# Side-chain swaps in a minibinder against 6-phosphogluconolactonase

The target is 6-phosphogluconolactonase from Acidimicrobiia.

Target sequence: MDVRIAESAEEAAGFAGAWLADRLREAIALRGEVSLAVSGGSTAPGLFAALAGEPDVAWPAVSLWQVDERVAPDGDPDRNAGQLDALPSAATVHLMPVTAPDLSIACDEYASTLPEQFDVVHLGVGPDGHTASWPPGDPVAYDSHPVAMSAEYQGRRRMTLTPGVVNAATWRLVYVLGASKSDVVASWLRGDDSLPIGLVEERSTVVVLDPGASSGLPQ

Starting binder sequence: MEYVLFAIHFRINGRDIRIEIRKKREGLSPSRIRSIAERIKESLKRRGAKDVEIESIEVLKIEEVSR

Predicted starting complex, target first:
């Protein structure tokens, strides 16, 4: 697993954005298309702006999926979907159908849209070690379905890609900013097996940290 | 301003973890790079890592940063 410690949040966004753009360009050059799944959260807008600013990405060849989504009405500020507006509109977007009346059926329908293997998956990490919508102790992290529902977490049920889908991807980016993440990052690296982020495959995984998130690794 | 990009290859409880760090070249020496690697190792051990080894330290490049 490769970890890049950036000197600032801005450098972290620039490096991660350029890294993502390179993975997109490579897949497009090889196969004429690319599949990307992205997470939401407070760090997502800065990353998406950096990626969108990268040159020579054929966005009409890009297909986007969500790694996870909150069950909330369309247009609700809690939705991850609104953050995708930072990415070029030429991309094809597959939104998680969290407003459907039967969420079990909706999970199966979303699963039917997934590529056989994602080219790139983007993840964040919460202060409790959650990634995607795999809360600590939630059985969703052991669900064999490609797409599943978590229990209520921070006031909302969530639809999520499961570890099997994430770990089958060619590349994973784990993007973590801020001092509130310092302890969880250090705990993850020391091998705390209780953390949901520990379920993520480390081969072909790049971790990008800013100074705050890496402060548990003194330099 | 010149920077040194270097990598520390850790083995942490049987996991291979490579940490890339960029530091200002001014005042940077092989002994300071080693000290950084040892501080990270000790921090992980204090947090409960059972087995932390520094496998290697590698200077990847020297960069000019104009921004």
């Amino acid at each position: 697993m490769d970890v890049r410690i950036a000197e600032s949040a801005e450098e972290a966004a620039g490096f991660a954005g350029a890294w993502l753009a390179d993975r997109l360009r490579e897949a497009i050059a090889l196969r004429g298309e690319v599949s990307l799944a992205v997470s939401g959260g407070s760090t997502a807008p800065g990353l998406f702006a950096a990626l969108a600013g990268e040159p020579d990405v054929a966005w009409p060849a890009v297909s986007l999926w969500q790694v996870d989504e909150r069950v909330a009405p369309d247009g609700d500020p809690d939705r991850n979907a609104g953050q995708l507006d930072a990415l070029p509109s030429a991309a094809t977007v597959h939104l998680m159908p969290v407003t459907a009346p039967d969420l079990s059926i909706a999970c199966d329908e979303y699963a039917s849209t997934l590529p056989e293997q994602f080219d790139v998956v983007h993840l964040g990490v919460g202060p409790d070690g959650h990634t995607a919508s795999w809360p600590p102790g939630d059985p969703v992290a052991y669900d064999s379905h490609p797409v599943a529902m978590s229990a209520e977490y921070q006031g909302r049920r969530r639809m999520t890609l499961t570890p099997g889908v994430v770990n089958a991807a060619t590349w994973r980016l784990v993007y973590v900013l801020g001092a509130s993440k310092s302890d969880v990052v250090a705990s993850w690296l020391r091998g705390d097996d209780s953390l949901p982020i520990g379920l993520v495959e480390e081969r072909s995984t790049v971790v990008v940290l800013d100074p705050g998130a890496s402060s548990g690794l003194p330099q | 301003m010149e920077y040194v990009l270097f990598a520390i290859h850790f083995r942490i409880n049987g996991r291979d973890i490579r940490i890339e760090i960029r530091k200002k070249r001014e005042g940077l020496s092989p002994s300071r790079i080693r000290s950084i690697a040892e501080r990270i190792k000790e921090s992980l051990k204090r947090r409960g890592a059972k087995d932390v080894e520094i496998e290697s330290i590698e200077v990847l490049k020297i960069e000019e940063v104009s921004r």

All structures and binding effects described here are computed rather than measured.

## The binder's strands and helix

The first mutant changes binder arginine 15 to leucine. In the starting design, the initial reference, this second-strand arginine hydrogen-bonds to the backbone of target Trp188 and Leu189 and forms a salt bridge with target Glu202. Set against the reference, the mutant is predicted to be a far weaker binder. No reliable complex emerges, probably because leucine can supply neither polar interaction. Arg15 stays.

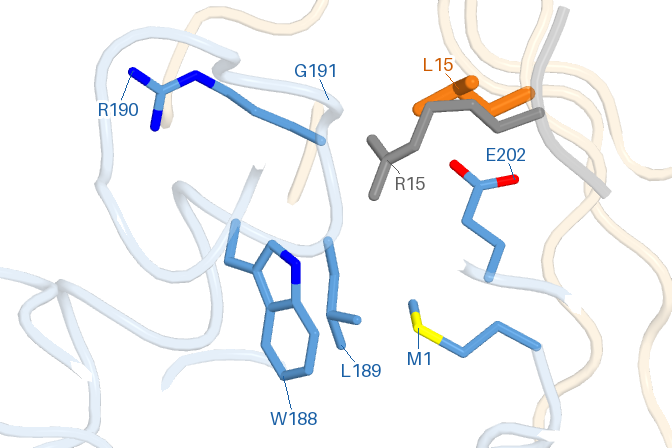
Binder arginine 15 (gray) to leucine (orange), with target residues including Trp188, Leu189 and Glu202 in blue. Here and below, any dashes link polar atoms that lie close in one sampled model; the text goes by what most predictions agree on, which may be fewer bonds.

On the binder's first strand, tyrosine 3 to lysine replaces a ring that rests against target Glu7. Under this swap, predicted affinity rises. Lys3 keeps the contact and adds a salt bridge, suggesting that a positive charge suits this acidic neighbour; binder Glu20 also gains a salt bridge with target Arg4. The mutant becomes the reference.

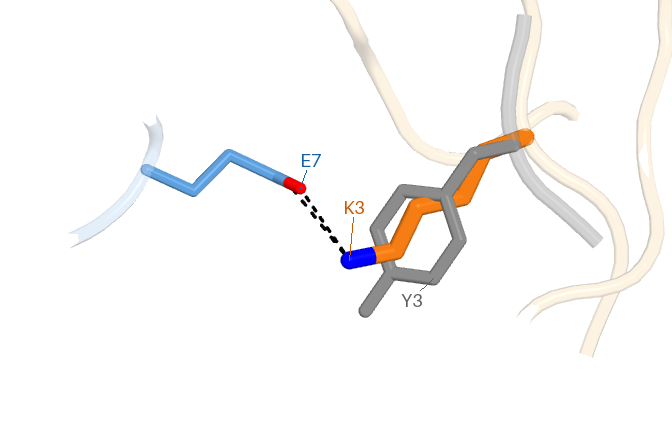
Binder tyrosine 3 to lysine, beside target Glu7.

The next mutant combines isoleucine 21 to methionine with arginine 47 to tyrosine. Ile21, on the second strand, touches target Ile5 and Gln219. Arg47, on the helix, pairs with target Asp183, touches Ala186 and hydrogen-bonds through its backbone to Arg190. The computed affinity improves on the reference, and both swaps are carried forward. Met21 keeps the same partners, while Tyr47 retains the backbone bond, hydrogen-bonds to target Asp183 and lies across Asp183, Ala186 and Arg190. This broader packing may help, although neither swap can be credited separately.

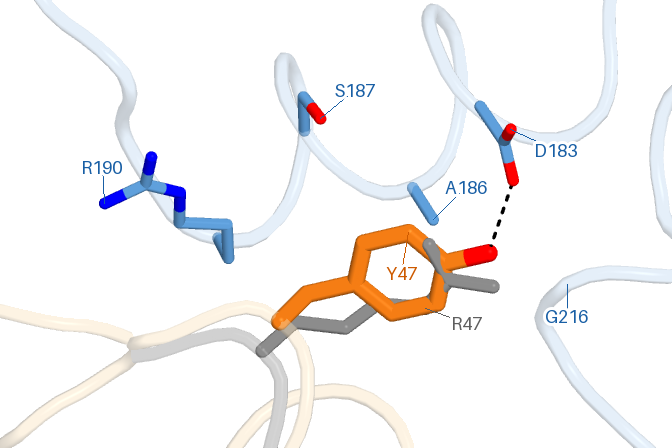
Binder arginine 47 to tyrosine, near target Asp183, Ala186 and Arg190.

Arginine 22 to leucine removes a second-strand charge that bridges to target Glu7 and Glu11 but sits near target Arg4. The swap probably makes little difference to modelled binding. Leu22 simply rests against Glu7, and relief from repulsion by Arg4 may offset the lost salt bridges. The reference keeps Arg22.

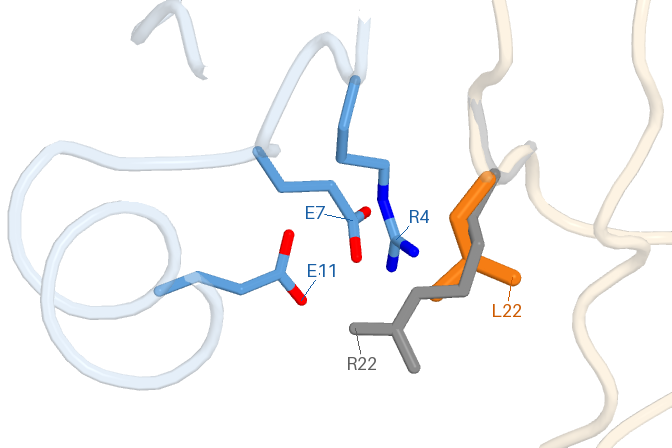
Binder arginine 22 to leucine, with target Arg4, Glu7 and Glu11.

## Nonpolar contacts

Leucine 44 to aspartate is paired with glycine 48 to aspartate. The binder's helical Leu44 nestles against target Leu189, Arg190 and Leu217, whereas Gly48, in the following loop, only grazes Arg190. Given these swaps, binding is expected to be greatly diminished, and neither is kept. The binder cannot be placed with confidence. Charge within a largely nonpolar patch is a plausible cause, though losing the flexible glycine may also matter.

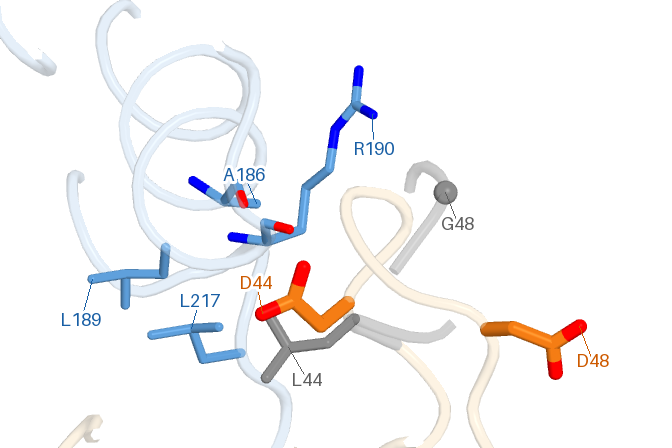
Binder leucine 44 and glycine 48 to aspartate, overlaid on the earlier pose near target Leu189, Arg190 and Leu217.

Leucine 44 to valine alters the same three-residue contact without adding charge. Checked in silico, it looks like a poorer binder, so Leu44 remains. Val44 reaches only target Arg190 and loses both leucines, which suggests that this position needs length as well as hydrophobicity.

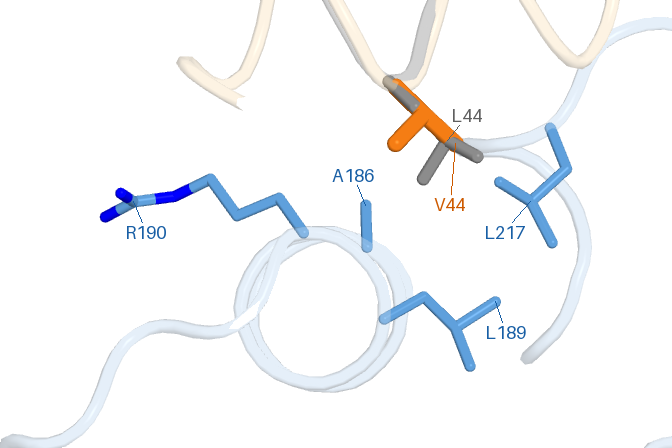
Binder leucine 44 to valine, with target Leu189, Arg190 and Leu217.

Isoleucine 19 to lysine changes a second-strand residue that lies against target Val3 and Ile5. Compared with the reference, this mutant is a much weaker binder in the prediction and is set aside. It has no dependable bound arrangement, likely because burying a charge against these nonpolar side chains is costly.

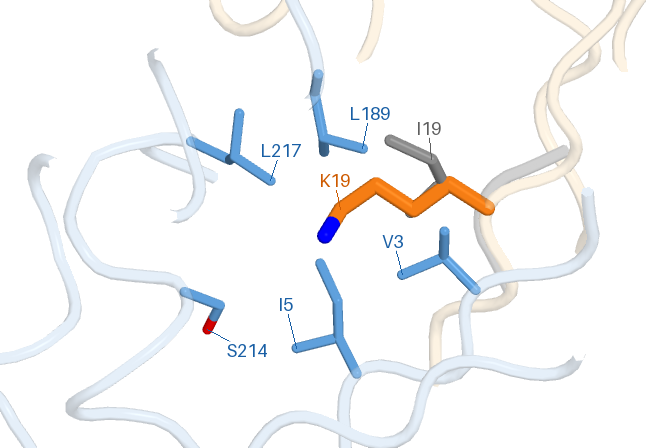
Binder isoleucine 19 to lysine, overlaid on the earlier pose near target Val3, Ile5, Leu189 and Leu217.

## The paired strand and the surroundings of target Arg190

Arginine 22 to glutamate comes together with alanine 49 to glutamine. Binder Arg22 bridges to target Glu7 and Glu11, and loop residue Ala49 touches target Arg190. Under these swaps, predicted affinity falls sharply, and the reference stands. Glu22 now faces two like charges, Gln49 finds no stable partner, and binder Asn13 and Tyr47 each lose a contact with Arg190. Repulsion, a disturbed loop or both could be responsible.

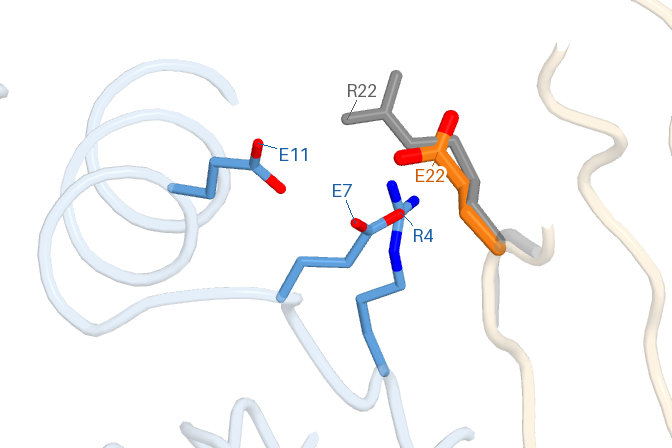
Binder arginine 22 to glutamate, with target Arg4, Glu7 and Glu11.

Glutamate 20 to serine shortens a second-strand residue whose backbone pairs with target Val3 and Ile5 and whose side chain forms a salt bridge with target Arg4. The computed result is an improvement in affinity, making this the new reference. Ser20 preserves the pairing and adds a hydrogen bond to the Val3 backbone. That bond may secure the strand edge enough to outweigh the lost salt bridge.

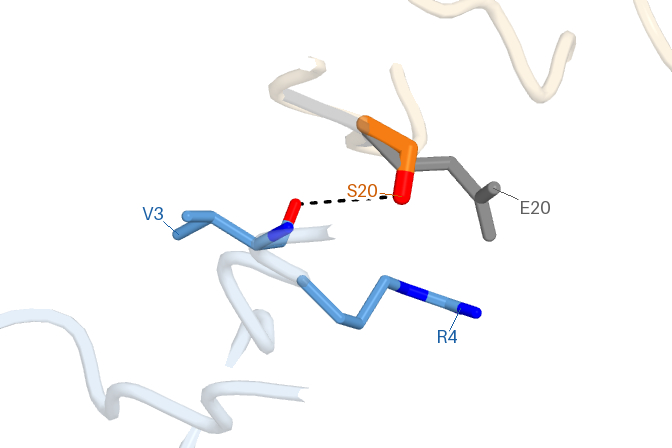
Binder glutamate 20 to serine, beside target Val3 and Arg4.

Tyrosine 47 to phenylalanine removes the hydroxyl from a binder residue that hydrogen-bonds to target Asp183 and covers Asp183, Ala186 and Arg190. The swap is predicted to impair binding and is not adopted. Phe47 retains only the Arg190 contacts, implying that the hydroxyl helps hold the ring against the target helix.

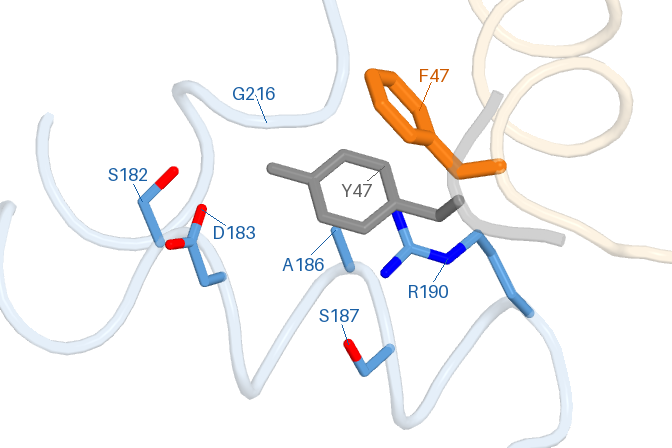
Binder tyrosine 47 to phenylalanine, near target Asp183, Ala186 and Arg190.

Another mutant joins serine 20 to isoleucine with tyrosine 47 to phenylalanine, replacing the side chains that hydrogen-bond to target Val3 and Asp183. Given this pair, binding is expected to diminish, and the reference is retained. Ile20 keeps the backbone pairing and touches target Asp2 and Arg4, but both side-chain hydrogen bonds disappear. Because Phe47 alone gives a comparable decline, the effect of Ile20 is unclear.

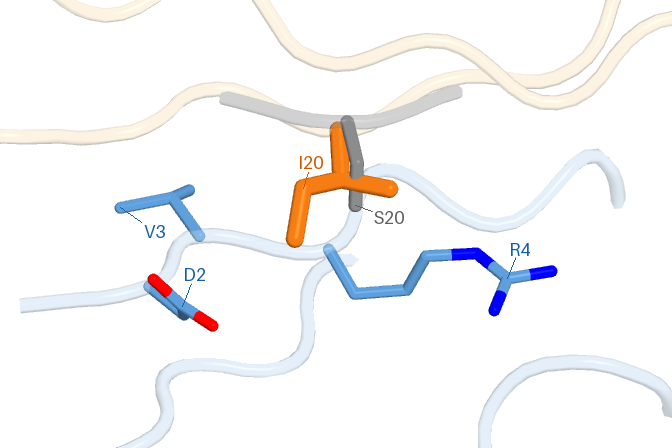
Binder serine 20 to isoleucine, with target Asp2, Val3 and Arg4.

Alanine 49 to serine adds a hydroxyl where the binder's loop meets target Arg190. In silico, this looks like a major downgrade, so Ala49 stays. Ser49 only brushes target Arg190 and Asp192, while binder Asn13 loses its hydrogen bond to Arg190 and Tyr47 its packing there. The same losses accompany Gln49, suggesting that a small nonpolar residue keeps this cluster seated.

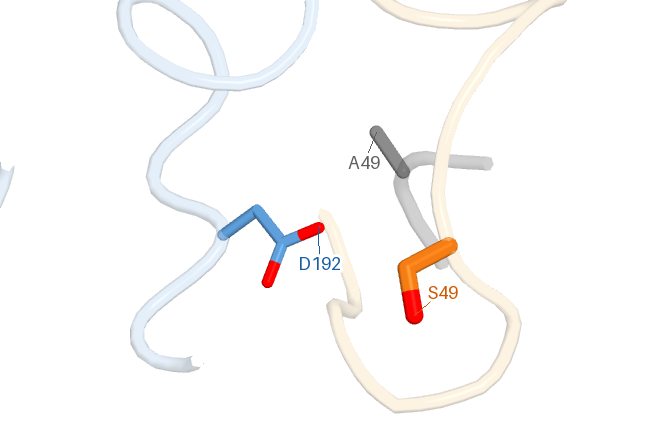
Binder alanine 49 to serine near target Asp192, with the old binder overlaid on the new pose.

## The target's C-terminal tail

Isoleucine 36 to arginine changes a binder helix residue that touches target Gln219. Set against the reference, the mutant is a weaker predicted binder and is dropped. Arg36 still touches Gln219, so the contacts do not explain the decline.

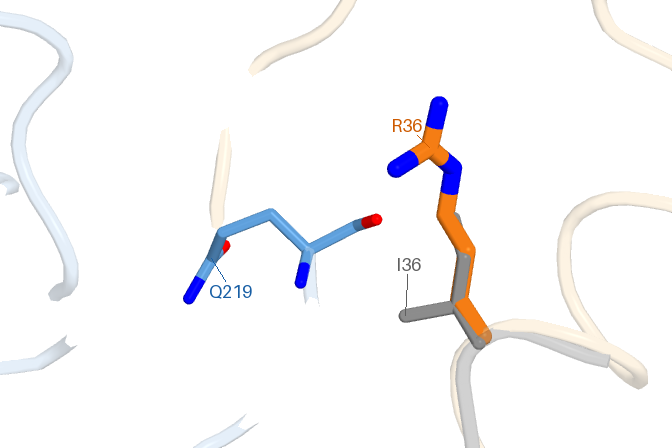
Binder isoleucine 36 to arginine, beside target Gln219.

One helical turn along, isoleucine 40 to phenylalanine enlarges a side chain resting on target Leu217. Under this swap, modelled affinity drops steeply, and Ile40 is kept. Phe40 reaches target Ile5, Leu217 and Pro218, but binder Met21 and Ile36 lose target Gln219, and binder Leu44 loses Leu217. The rigid ring seems to gain contacts at its neighbours' expense.

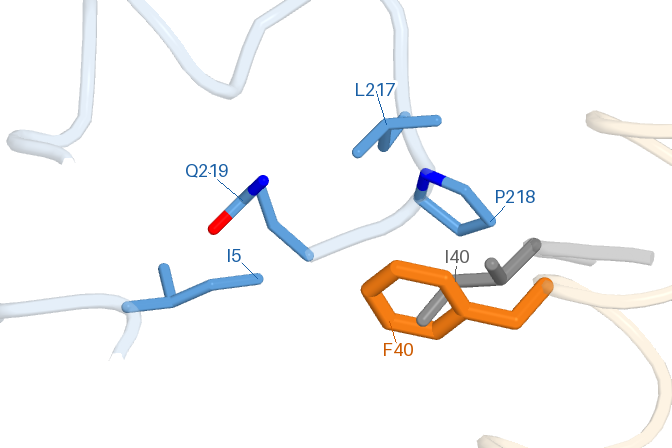
Binder isoleucine 40 to phenylalanine, with target Ile5, Leu217, Pro218 and Gln219.

Isoleucine 40 to methionine places an unbranched chain at the same contact with target Leu217. Computed affinity shows no real departure from the reference, which stays unchanged. Met40 touches target Leu217 and Gln219 without displacing neighbouring contacts, perhaps because it can bend to fit.

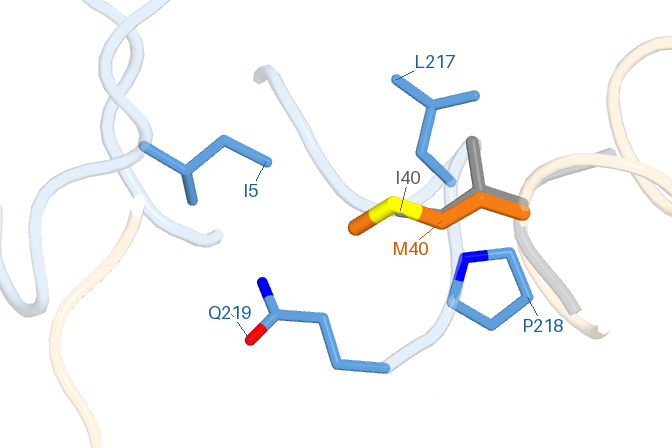
Binder isoleucine 40 to methionine, with target Ile5, Leu217, Pro218 and Gln219.

## The flanks of the interface

Arginine 22 to lysine conserves the binder's charge beside target Glu7, Glu11 and Arg4. The swap probably leaves predicted binding about the same, and Arg22 is retained. Lys22 bridges to Glu11, rests against Glu7 and remains close to Arg4. Together with the leucine result, this suggests that the position's salt bridges bring little net benefit.

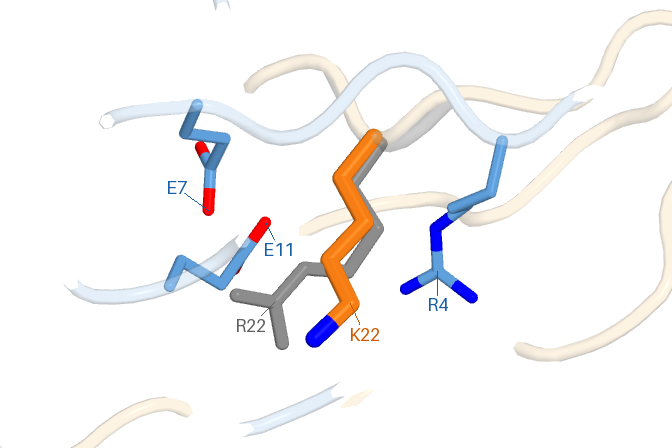
Binder arginine 22 to lysine, with target Arg4, Glu7 and Glu11.

Isoleucine 12 to leucine is combined with tyrosine 47 to phenylalanine. Binder Ile12, on the first strand, touches target Leu189 and Arg190, while Tyr47 hydrogen-bonds to target Asp183. Given both swaps, much weaker binding is expected, and neither is kept. Leu12 loses Leu189, Phe47 loses Asp183, and binder Asn13 no longer bonds to the Arg190 backbone. The decline exceeds that for Phe47 alone, hinting that the shape of Ile12 matters, at least in this combination.

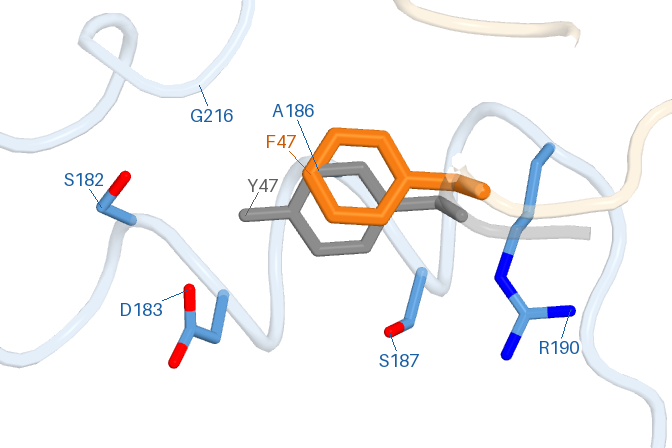
Binder tyrosine 47 to phenylalanine in the double mutant, near target Asp183, Ala186 and Arg190.

## The interface as a whole

The best design carries Lys3, Ser20, Met21 and Tyr47, and is predicted to bind far better than the starting sequence.

Final binder sequence: MEKVLFAIHFRINGRDIRISMRKKREGLSPSRIRSIAERIKESLKRYGAKDVEIESIEVLKIEEVSR

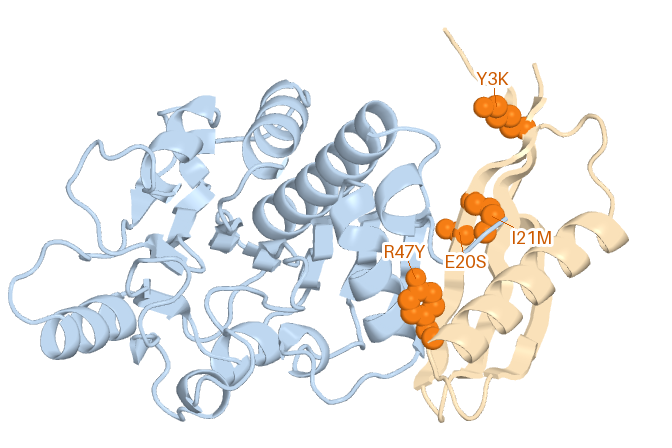
The final complex, with the target pale blue, the binder pale orange and side chains that differ from the start as orange spheres.

The predictions favor a binder strand whose residues 16, 18 and 20 pair with the backbone of target Met1, Val3 and Ile5. Along it, they favor nonpolar Ile19 and a small hydrogen-bonding serine at 20, with Lys3 nearby to meet target Glu7. Binder Met21 is compatible, though untested alone, and position 22 accepts arginine, lysine or leucine.

Around the target helix ending at Arg190, the preferred binder residues are Arg15 for backbone bonds and a salt bridge, Tyr47 for its ring and hydroxyl, small nonpolar Ala49, and probably Ile12. Toward the target's tail, the binder fares best with Leu44, Ile36 and either isoleucine or methionine at 40.

The predictions argue against lysine at binder position 19, arginine at 36, an aromatic ring at 40, a shorter side chain at 44 and a polar one at 49. Acidic residues at 22, 44 and 48 are also suspect, although that evidence comes only from paired swaps.